The target is a bacterial carrier domain-containing protein, possibly just one domain of it: MAELTAQQHEVAKLLVTTLCLEEVNPEEIVVDEPLFHEGLGLDSIDALELAVAVSNTYGFQLRSGDQQNKKIFSSLAALTDHIEKNRTV

The starting binder was a 122-residue nanobody: EVQLVESGGRLVRTGGSLRLSCAASGFTDSISAVGWFRQAPGKEREVVAAIDLKTGYIWHADSVKGRFTISRDNAKNTVYLQMNSLKPEDTAVYYCAALTLDYETGDIDFYWGQGTQVTVSS

The two are predicted to dock like this:
Amino acid sequence: MAELTAQQHEVAKLLVTTLCLEEVNPEEIVVDEPLFHEGLGLDSIDALELAVAVSNTYGFQLRSGDQQNKKIFSSLAALTDHIEKNRTV
Amino acid sequence: EVQLVESGGRLVRTGGSLRLSCAASGFTDSISAVGWFRQAPGKEREVVAAIDLKTGYIWHADSVKGRFTISRDNAKNTVYLQMNSLKPEDTAVYYCAALTLDYETGDIDFYWGQGTQVTVSS
């Protein structure tokens, strides 16, 4: 497995803590694996909680109906890339 | 596209009750979950309650548990937040959000409403 970048590790920790994923070690998340439905197996309420947590933590909002949203939540790597491009804190 | 319109926010007295509505329109069949969020002046947005429309699972934040209840009316494509025993600390703009999930592609999208102001006076 590829090691997480520092930024990916930070986001992985947020994901695990926000969603109370007691069985998931942040360091073991596969960076390109799907987060939702398959892969990590997150559900729709998890996605809503994560969106709020990301917005609060990194100081930006996910835009309603943005075509990029579909790609942003596809994997830990994609989510991290979006956060780093948009964070204000 | 999905559009969300919140309504029902107003000024109420401490101990009062209020019901918020989140009406969805557009491609509503794709909505997987709806959540209510609030943001008080100078505070971060916080999740208040959510419902998974596919399973019927409901979640409420501890700060409102026993006082707020999320529910839905599928015939009207509307999700409600019943707020009882209101406190001044509940004063905030309340937003609803919808998540869509395409099970064939795995695509996720989010839609946010414009917000409705709730003010609880002493």

Residues are numbered sequentially along each chain, not by an antibody scheme. The site centered on a helical stretch of the target, from S44 to N56, with hydrophobic I45, A47, L48, A51 and V52 along it. Beside it lay the target's F36 and H37, and a mostly looped segment from Q61 to S74. The binder's CDR1 and CDR2 met the start of the helix, its framework met the far end, and CDR3 spanned the helix and neighboring loops.

Every structure and outcome here reflects a computational prediction of the interface, not a lab result. Each design was made from, and compared with, the best sequence so far, called the parent sequence.

## Design 1: Y103P and D107E

In CDR3, Y103 rested against target H37, and D107 against target K70. With both changed, binding was expected to stay about level with the parent sequence, which was kept. Proline only grazed H37, while glutamate preserved the negative charge and the K70 contact. The tyrosine's contact with H37 apparently mattered little at this stage.

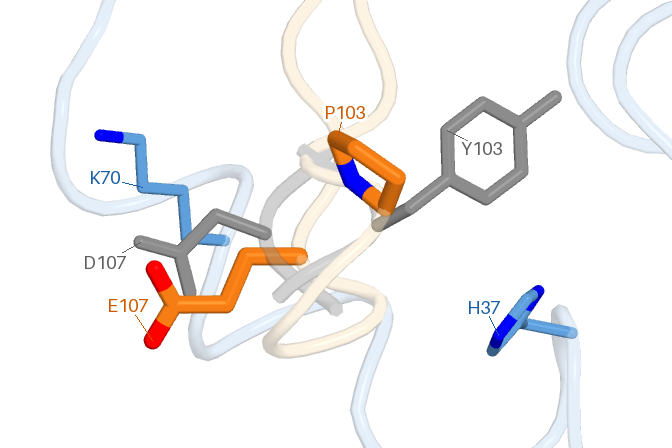
Y103P and D107E beside target H37 and K70, with old side chains in gray, new ones in orange and target residues in blue. Throughout, dashed lines are the polar contacts of just the one model drawn; the text goes by what most predictions agree on, which may be fewer bonds.

## Design 2: A33Y

A33 in CDR1 set its methyl group against target S44. The variant's affinity was estimated to be lower than that of the parent sequence, and the change was dropped. The binder could not be placed reliably on the target, so there were no new contacts to inspect. A tyrosine ring probably needs more room than the helix leaves here.

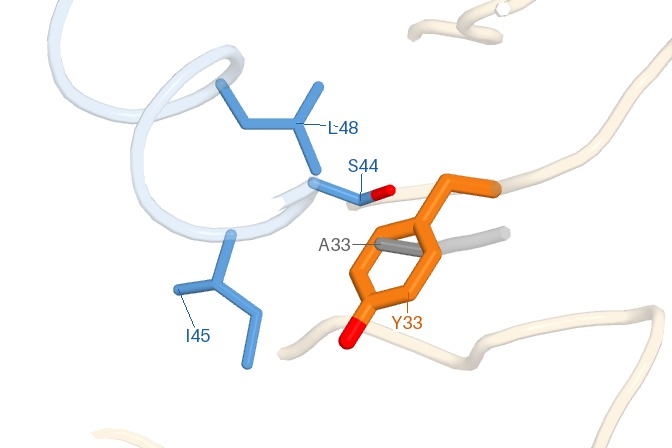
A33Y with target S44, I45 and L48.

## Design 3: V34T and D109E

V34 in CDR1 only brushed target L48, while D109 in CDR3 touched target G65 and hydrogen-bonded to N69. Predicted binding got better, and this became the parent sequence.

T34 made no consistent contact, but E109 lay against target K70 and formed a salt bridge with it. Binder R45 also gained a hydrogen bond to target Q61, though some packing on target V52 and F36 was lost. The longer reach at 109 may have helped, but neither change was tested alone.

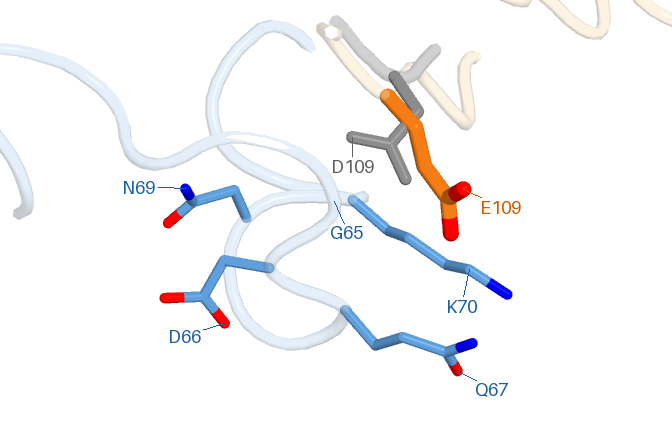
D109E among target G65, D66, Q67, N69 and K70.

## Design 4: A33Y, I108D and E109W

A33 touched target S44. In CDR3, I108 leaned on target F73 and shared a backbone hydrogen bond with K70, the salt bridge partner of binder E109. With all three replaced, binding was expected to fall sharply, and the design was discarded.

No dependable binding pose emerged. A33Y had already scored poorly alone, and putting a charge beside target F73 while removing the salt bridge plausibly added to the damage.

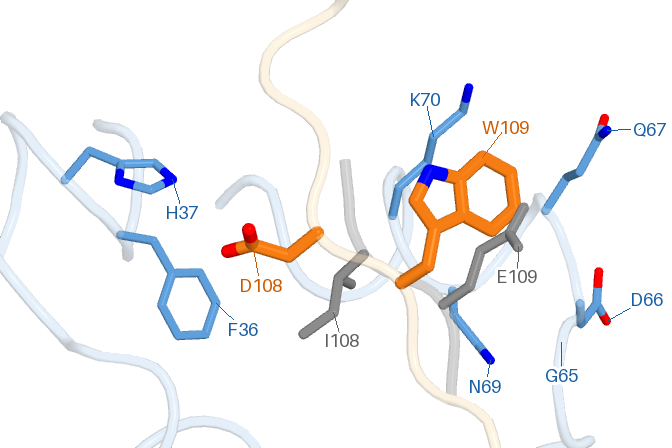
I108D and E109W with target F36, H37, G65, D66, Q67, N69 and K70.

## Design 5: A33Q and D52I

Both positions faced target S44: A33 touched it, while D52 in CDR2 hydrogen-bonded to it and also contacted target I45. Affinity was estimated to be far lower, so the parent sequence stayed. Again the binder's placement was too uncertain to read. Crowding at 33, the loss of a hydrogen bond acceptor at 52, or both could be responsible.

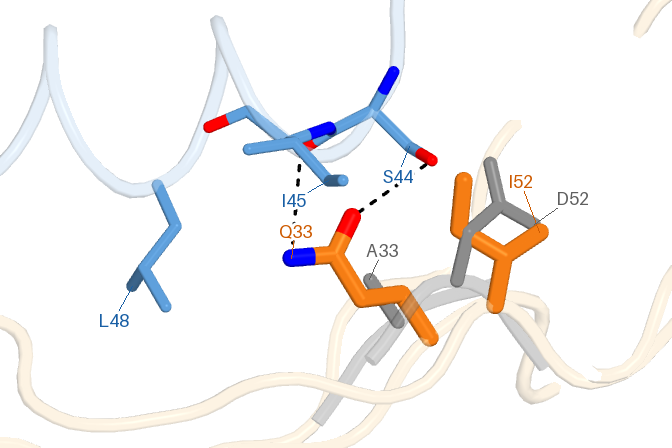
A33Q and D52I near target S44, I45 and L48.

## Design 6: L99N and L101V

In CDR3, L99 lay across target S44, A47 and L48, and L101 touched target F36 and S44. Modelled binding improved, and both changes were carried forward.

N99 hydrogen-bonded to the target's S44 backbone while still touching L48, and V101 kept the S44 contact. Along the loop, the T105 backbone bonded to target K71, I108 regained target F36, and the salt bridge with target K70 passed from E109 to D107. A polar anchor beside a smaller neighbor may have let CDR3 settle more favorably.

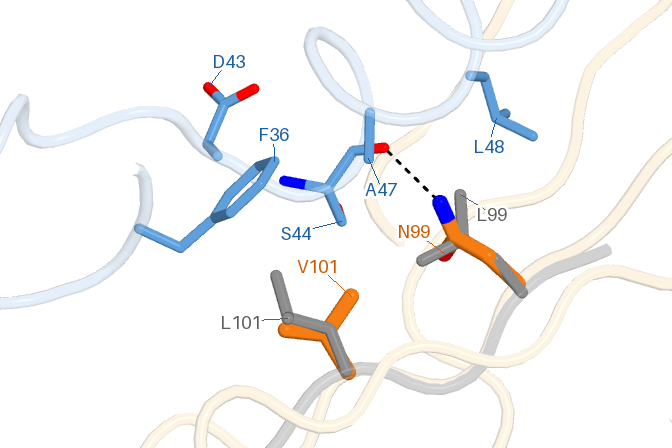
L99N and L101V with target F36, D43, S44, A47 and L48.

## Design 7: T34A and Y57F

T34 was now just within reach of target L48, and Y57 in CDR2 rested on target I45. After these changes, binding was expected to hold roughly steady, and neither was kept. A34 remained marginal, F57 kept the I45 contact, and binder A33 picked up I45 too. This suggests that the hydroxyl at 57 contributed little.

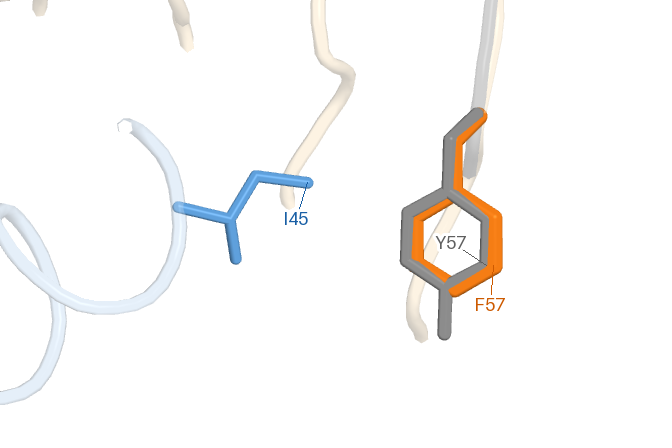
Y57F beside target I45.

## Design 8: T105G

T105 in CDR3 hydrogen-bonded to target K71 through its backbone. Estimated affinity was lower with glycine, so threonine stayed.

G105 had no stable contact. Binder D107 also lost its salt bridge with target K70 and its contact with K71, and Y103 lost a hydrogen bond to the target's S44 backbone. Glycine can make the same backbone bonds as threonine, so the likely problem was a more flexible loop.

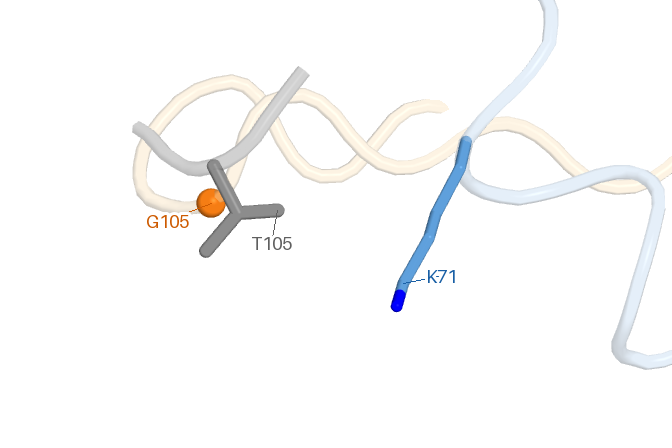
T105G beside target K71.

## Design 9: S32Y

S32 in CDR1 made only glancing contact with target S44. With tyrosine there, predicted binding got much worse, and the change was rejected.

Y32 hardly touched S44 either, so local contacts don't explain the drop. CDR3 gained some packing but lost polar links, from Y103 to target S44, T105 to target K71 and D107 to target K70. The ring may have disturbed that loop indirectly.

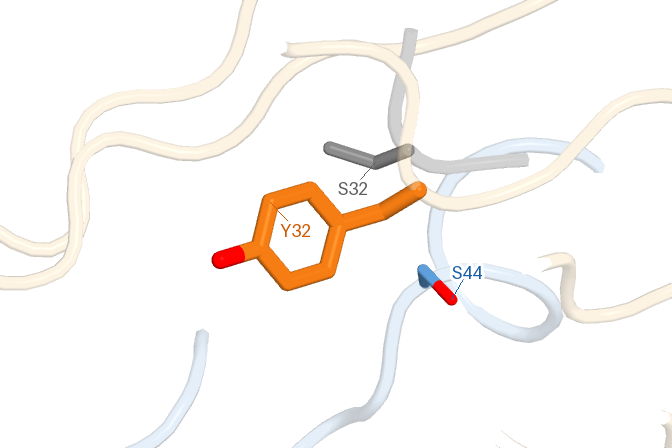
S32Y near target S44.

## Design 10: N99P and G106N

N99 bonded to the target's S44 backbone and touched L48, while G106 skimmed target K70 and S74. With this pair changed, binding was expected to decrease greatly, leaving the parent sequence in place.

P99 touched S44 and L48 without the hydrogen bond, and N106 met target H37. Binder S32 gained a hydrogen bond to target S44, but D52 and Y103 lost theirs. Proline cannot donate a hydrogen bond, and both changes restrict the backbone, so either could have upset this network.

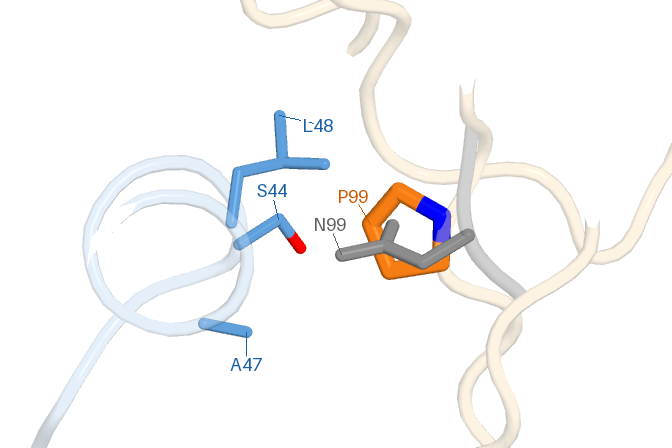
N99P with target S44, A47 and L48.

## Design 11: E109L

By now E109, no longer paired with target K70, hydrogen-bonded to target Q67. The variant's affinity was estimated to be higher, and it became the parent sequence.

L109 nestled against both Q67 and K70, although binder W112 lost packing against target A51 and L62. Glutamine and lysine have nonpolar stems beneath their polar tips, and leucine probably suited those stems. Reach and packing seemed to matter more here than charge.

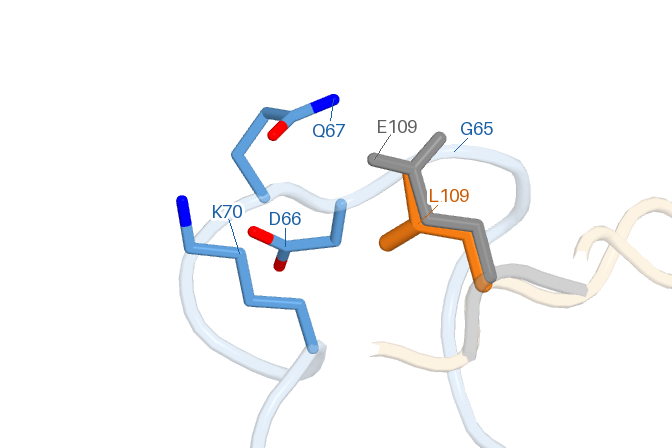
E109L among target G65, D66, Q67 and K70.

## Design 12: A97L and Y111T

At the two ends of CDR3, A97 grazed target L48 and Y111 covered target S64 and G65. Computed binding got worse, and both changes were set aside.

L97 reached L48, but T111 kept only a faint contact with S64. The binder gained some helix contacts elsewhere, while its W59 left target I45 and E49, and D107 lost a salt bridge with target K71. Losing the ring may have cost packing, or the leucine may have shifted the binder.

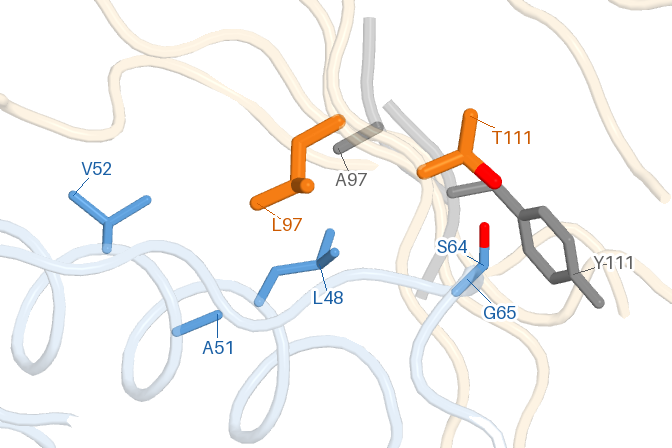
A97L and Y111T with target L48, A51, V52, S64 and G65.

## Design 13: G106S, D107E and I108V

G106 scarcely met target K70. D107 touched target K70 and K71, forming a salt bridge with the latter, and I108 contacted target F36 and bonded to the K70 backbone. With these changes, binding was expected to increase, and all three entered the parent sequence.

S106 reached target S74, E107 moved the salt bridge to K70, and V108 touched both F36 and F73 on the target while keeping the backbone bond. Binder V101, Y103 and L109 gained contacts too. The loop seemed to fit more closely overall, though no single change can be credited.

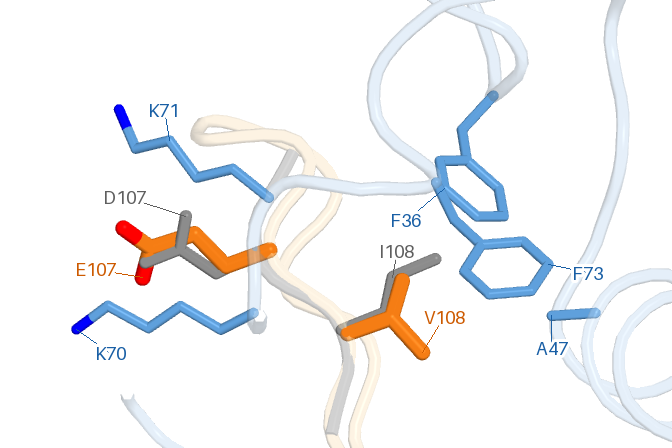
D107E and I108V with target F36, A47, K70, K71 and F73.

## Design 14: A98W and Y103S

A98 in CDR3 only brushed target L48. Y103 now lay against target F36, H37 and D43 and hydrogen-bonded to the S44 backbone. Affinity was estimated to be lower, so the design was dropped.

W98 added no real contact, S103 kept only H37, and binder D52 lost its bond to target S44. Tyrosine had seemed dispensable in design 1, but it had since acquired more partners, which may explain the difference. The bulky tryptophan could also be to blame.

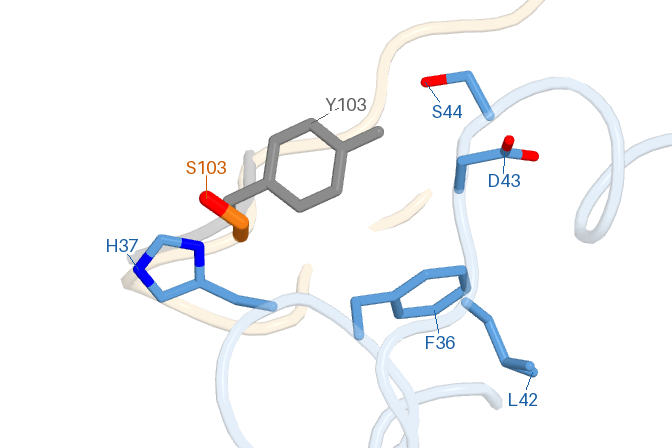
Y103S with target F36, H37, L42, D43 and S44.

## Design 15: G35L and Y111F

G35 in CDR1 sat at the fringe of target L48, and Y111 lay on target S64 and G65. Predicted binding stayed about where it was, and the parent sequence was retained.

F111 preserved both contacts, suggesting that the ring was enough. L35 reached target L48 and E49, but any gain may have been offset as binder D52 approached the like-charged target D43 and W112 lost packing on target L62.

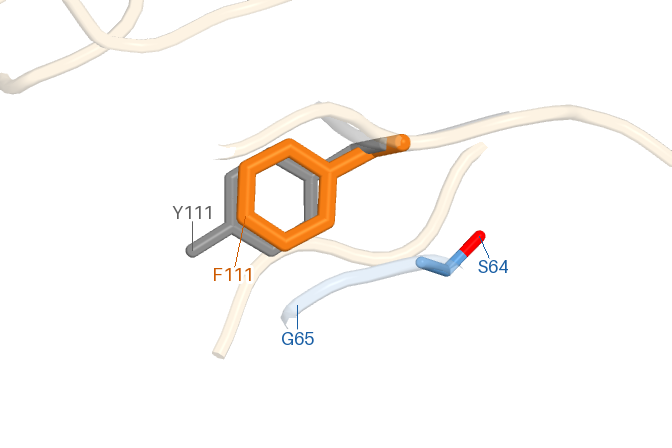
Y111F beside target S64 and G65.

## Design 16: V108L and Y111H

V108 contacted target F36 and F73 and bonded to the K70 backbone, while Y111 covered target S64 and G65. With both replaced, binding was expected to drop steeply, and neither change was kept.

L108 retained its contacts and added target A47, but H111 nearly let go of S64 and G65, and binder V101, Y103 and L109 each lost some packing. The smaller, more polar histidine may cover that loop poorly, and leucine may have nudged CDR3 out of position.

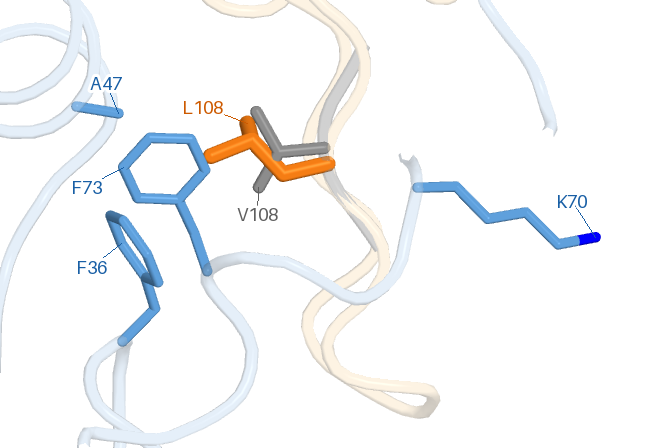
V108L with target F36, A47, K70 and F73.

## Design 17: A33V, N99T and F110L

A33 touched target S44 and I45, and N99 bonded to the target's S44 backbone and touched L48. F110 filled a hydrophobic patch of target A47, L48, A51, L62 and F73. Estimated affinity was far below that of the parent sequence, which stayed.

V33 kept its contacts, but nearby binder D52 lost its hold on S44 and I45. T99 lost the hydrogen bond, and L110 no longer reached A47 or L62. A weaker polar anchor, an underfilled patch and crowding at 33 are all plausible causes.

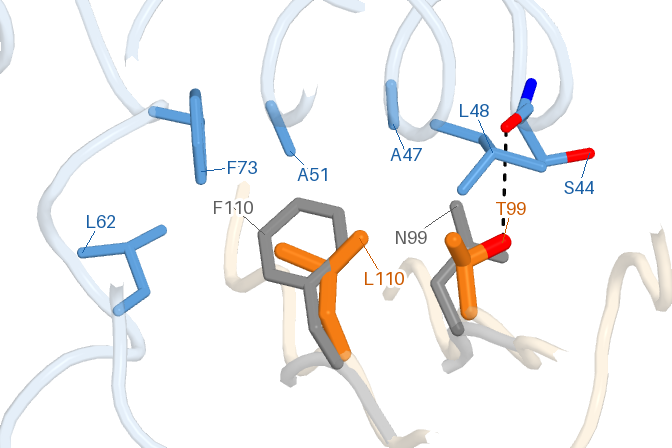
N99T and F110L with target S44, A47, L48, A51, L62 and F73.

## Design 18: A50L and V108E

A50 in CDR2 touched target I45, and V108 sat against target F36 and F73. Modelled binding got much worse, and the pair was discarded.

L50 added target L48. E108 kept F36 and its backbone bond but lost F73, and binder L109 slipped off target G65 and D66. A carboxylate probably suits this aromatic surface poorly, in line with design 4, although other changes came along both times.

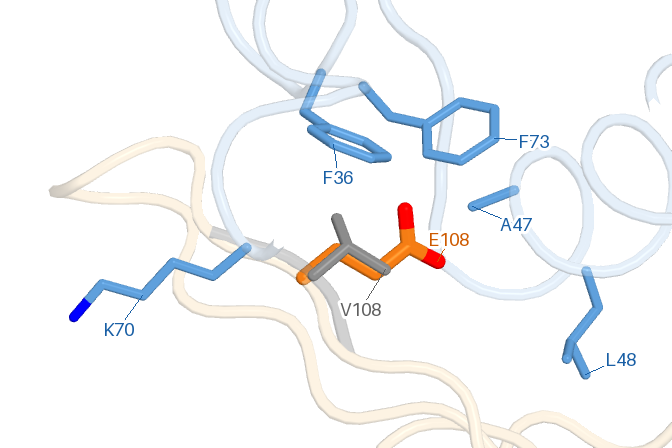
V108E with target F36, A47, L48, K70 and F73.

## Design 19: T55S

T55 in CDR2 had no consistent contact with the target. With serine there, binding was expected to remain about level, and the parent sequence was unchanged. S55 made no lasting contact either, so the missing methyl group probably had little to affect.

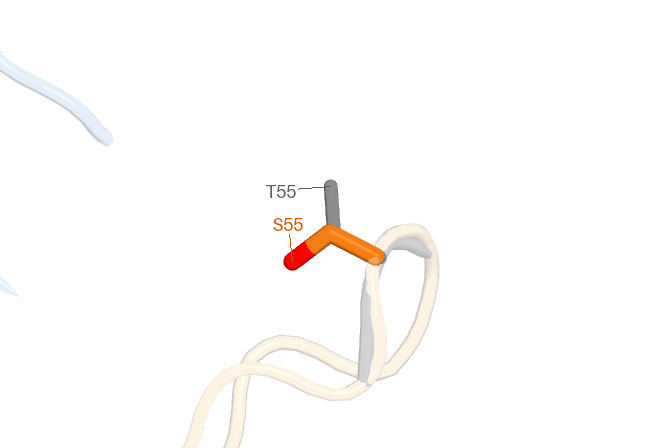
T55S, with no target residue close enough to draw.

## The final sequence

The best sequence was design 13, predicted to bind far better than the start, with a confidently modelled interface. It carried V34T, L99N, L101V, G106S, D107E, I108V and D109L, the last by way of glutamate.

Its sequence was: EVQLVESGGRLVRTGGSLRLSCAASGFTDSISATGWFRQAPGKEREVVAAIDLKTGYIWHADSVKGRFTISRDNAKNTVYLQMNSLKPEDTAVYYCAANTVDYETSEVLFYWGQGTQVTVSS

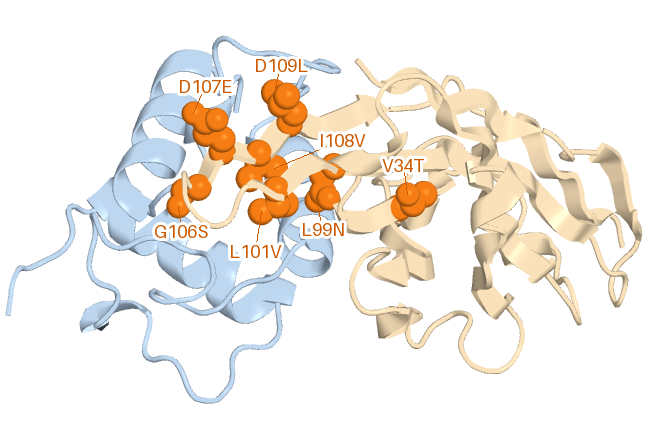
The final complex, with the target in pale blue, the binder in pale orange and side chains that differ from the start as orange spheres.

## What this target wants

The predictions favor a binder whose CDR3 carries most of the interface. That means phenylalanine at 110 on the hydrophobic patch around target L48, a compact nonpolar residue at 108 against target F36 and F73, and leucine at 109 along target Q67 and K70. Tyrosine or phenylalanine suits 111, over target S64 and G65. Backbone hydrogen bonds from binder 108, 110 and W112 fasten this stretch to the target, and an acidic residue at 107 pairs with target K70 or K71.

Around target S44, they favor hydrogen bonding from binder N99, D52 and Y103, with a small alanine at 33. Binder A50, W59 and an aromatic ring at 57 cover target I45.

They disfavor tyrosine at binder positions 32 and 33 and glycine at 105, each tested alone. Less certainly, because the changes came in groups, they argue against an acidic residue at 108, smaller side chains at 110 and 111, and giving up the hydrogen bonds to target S44.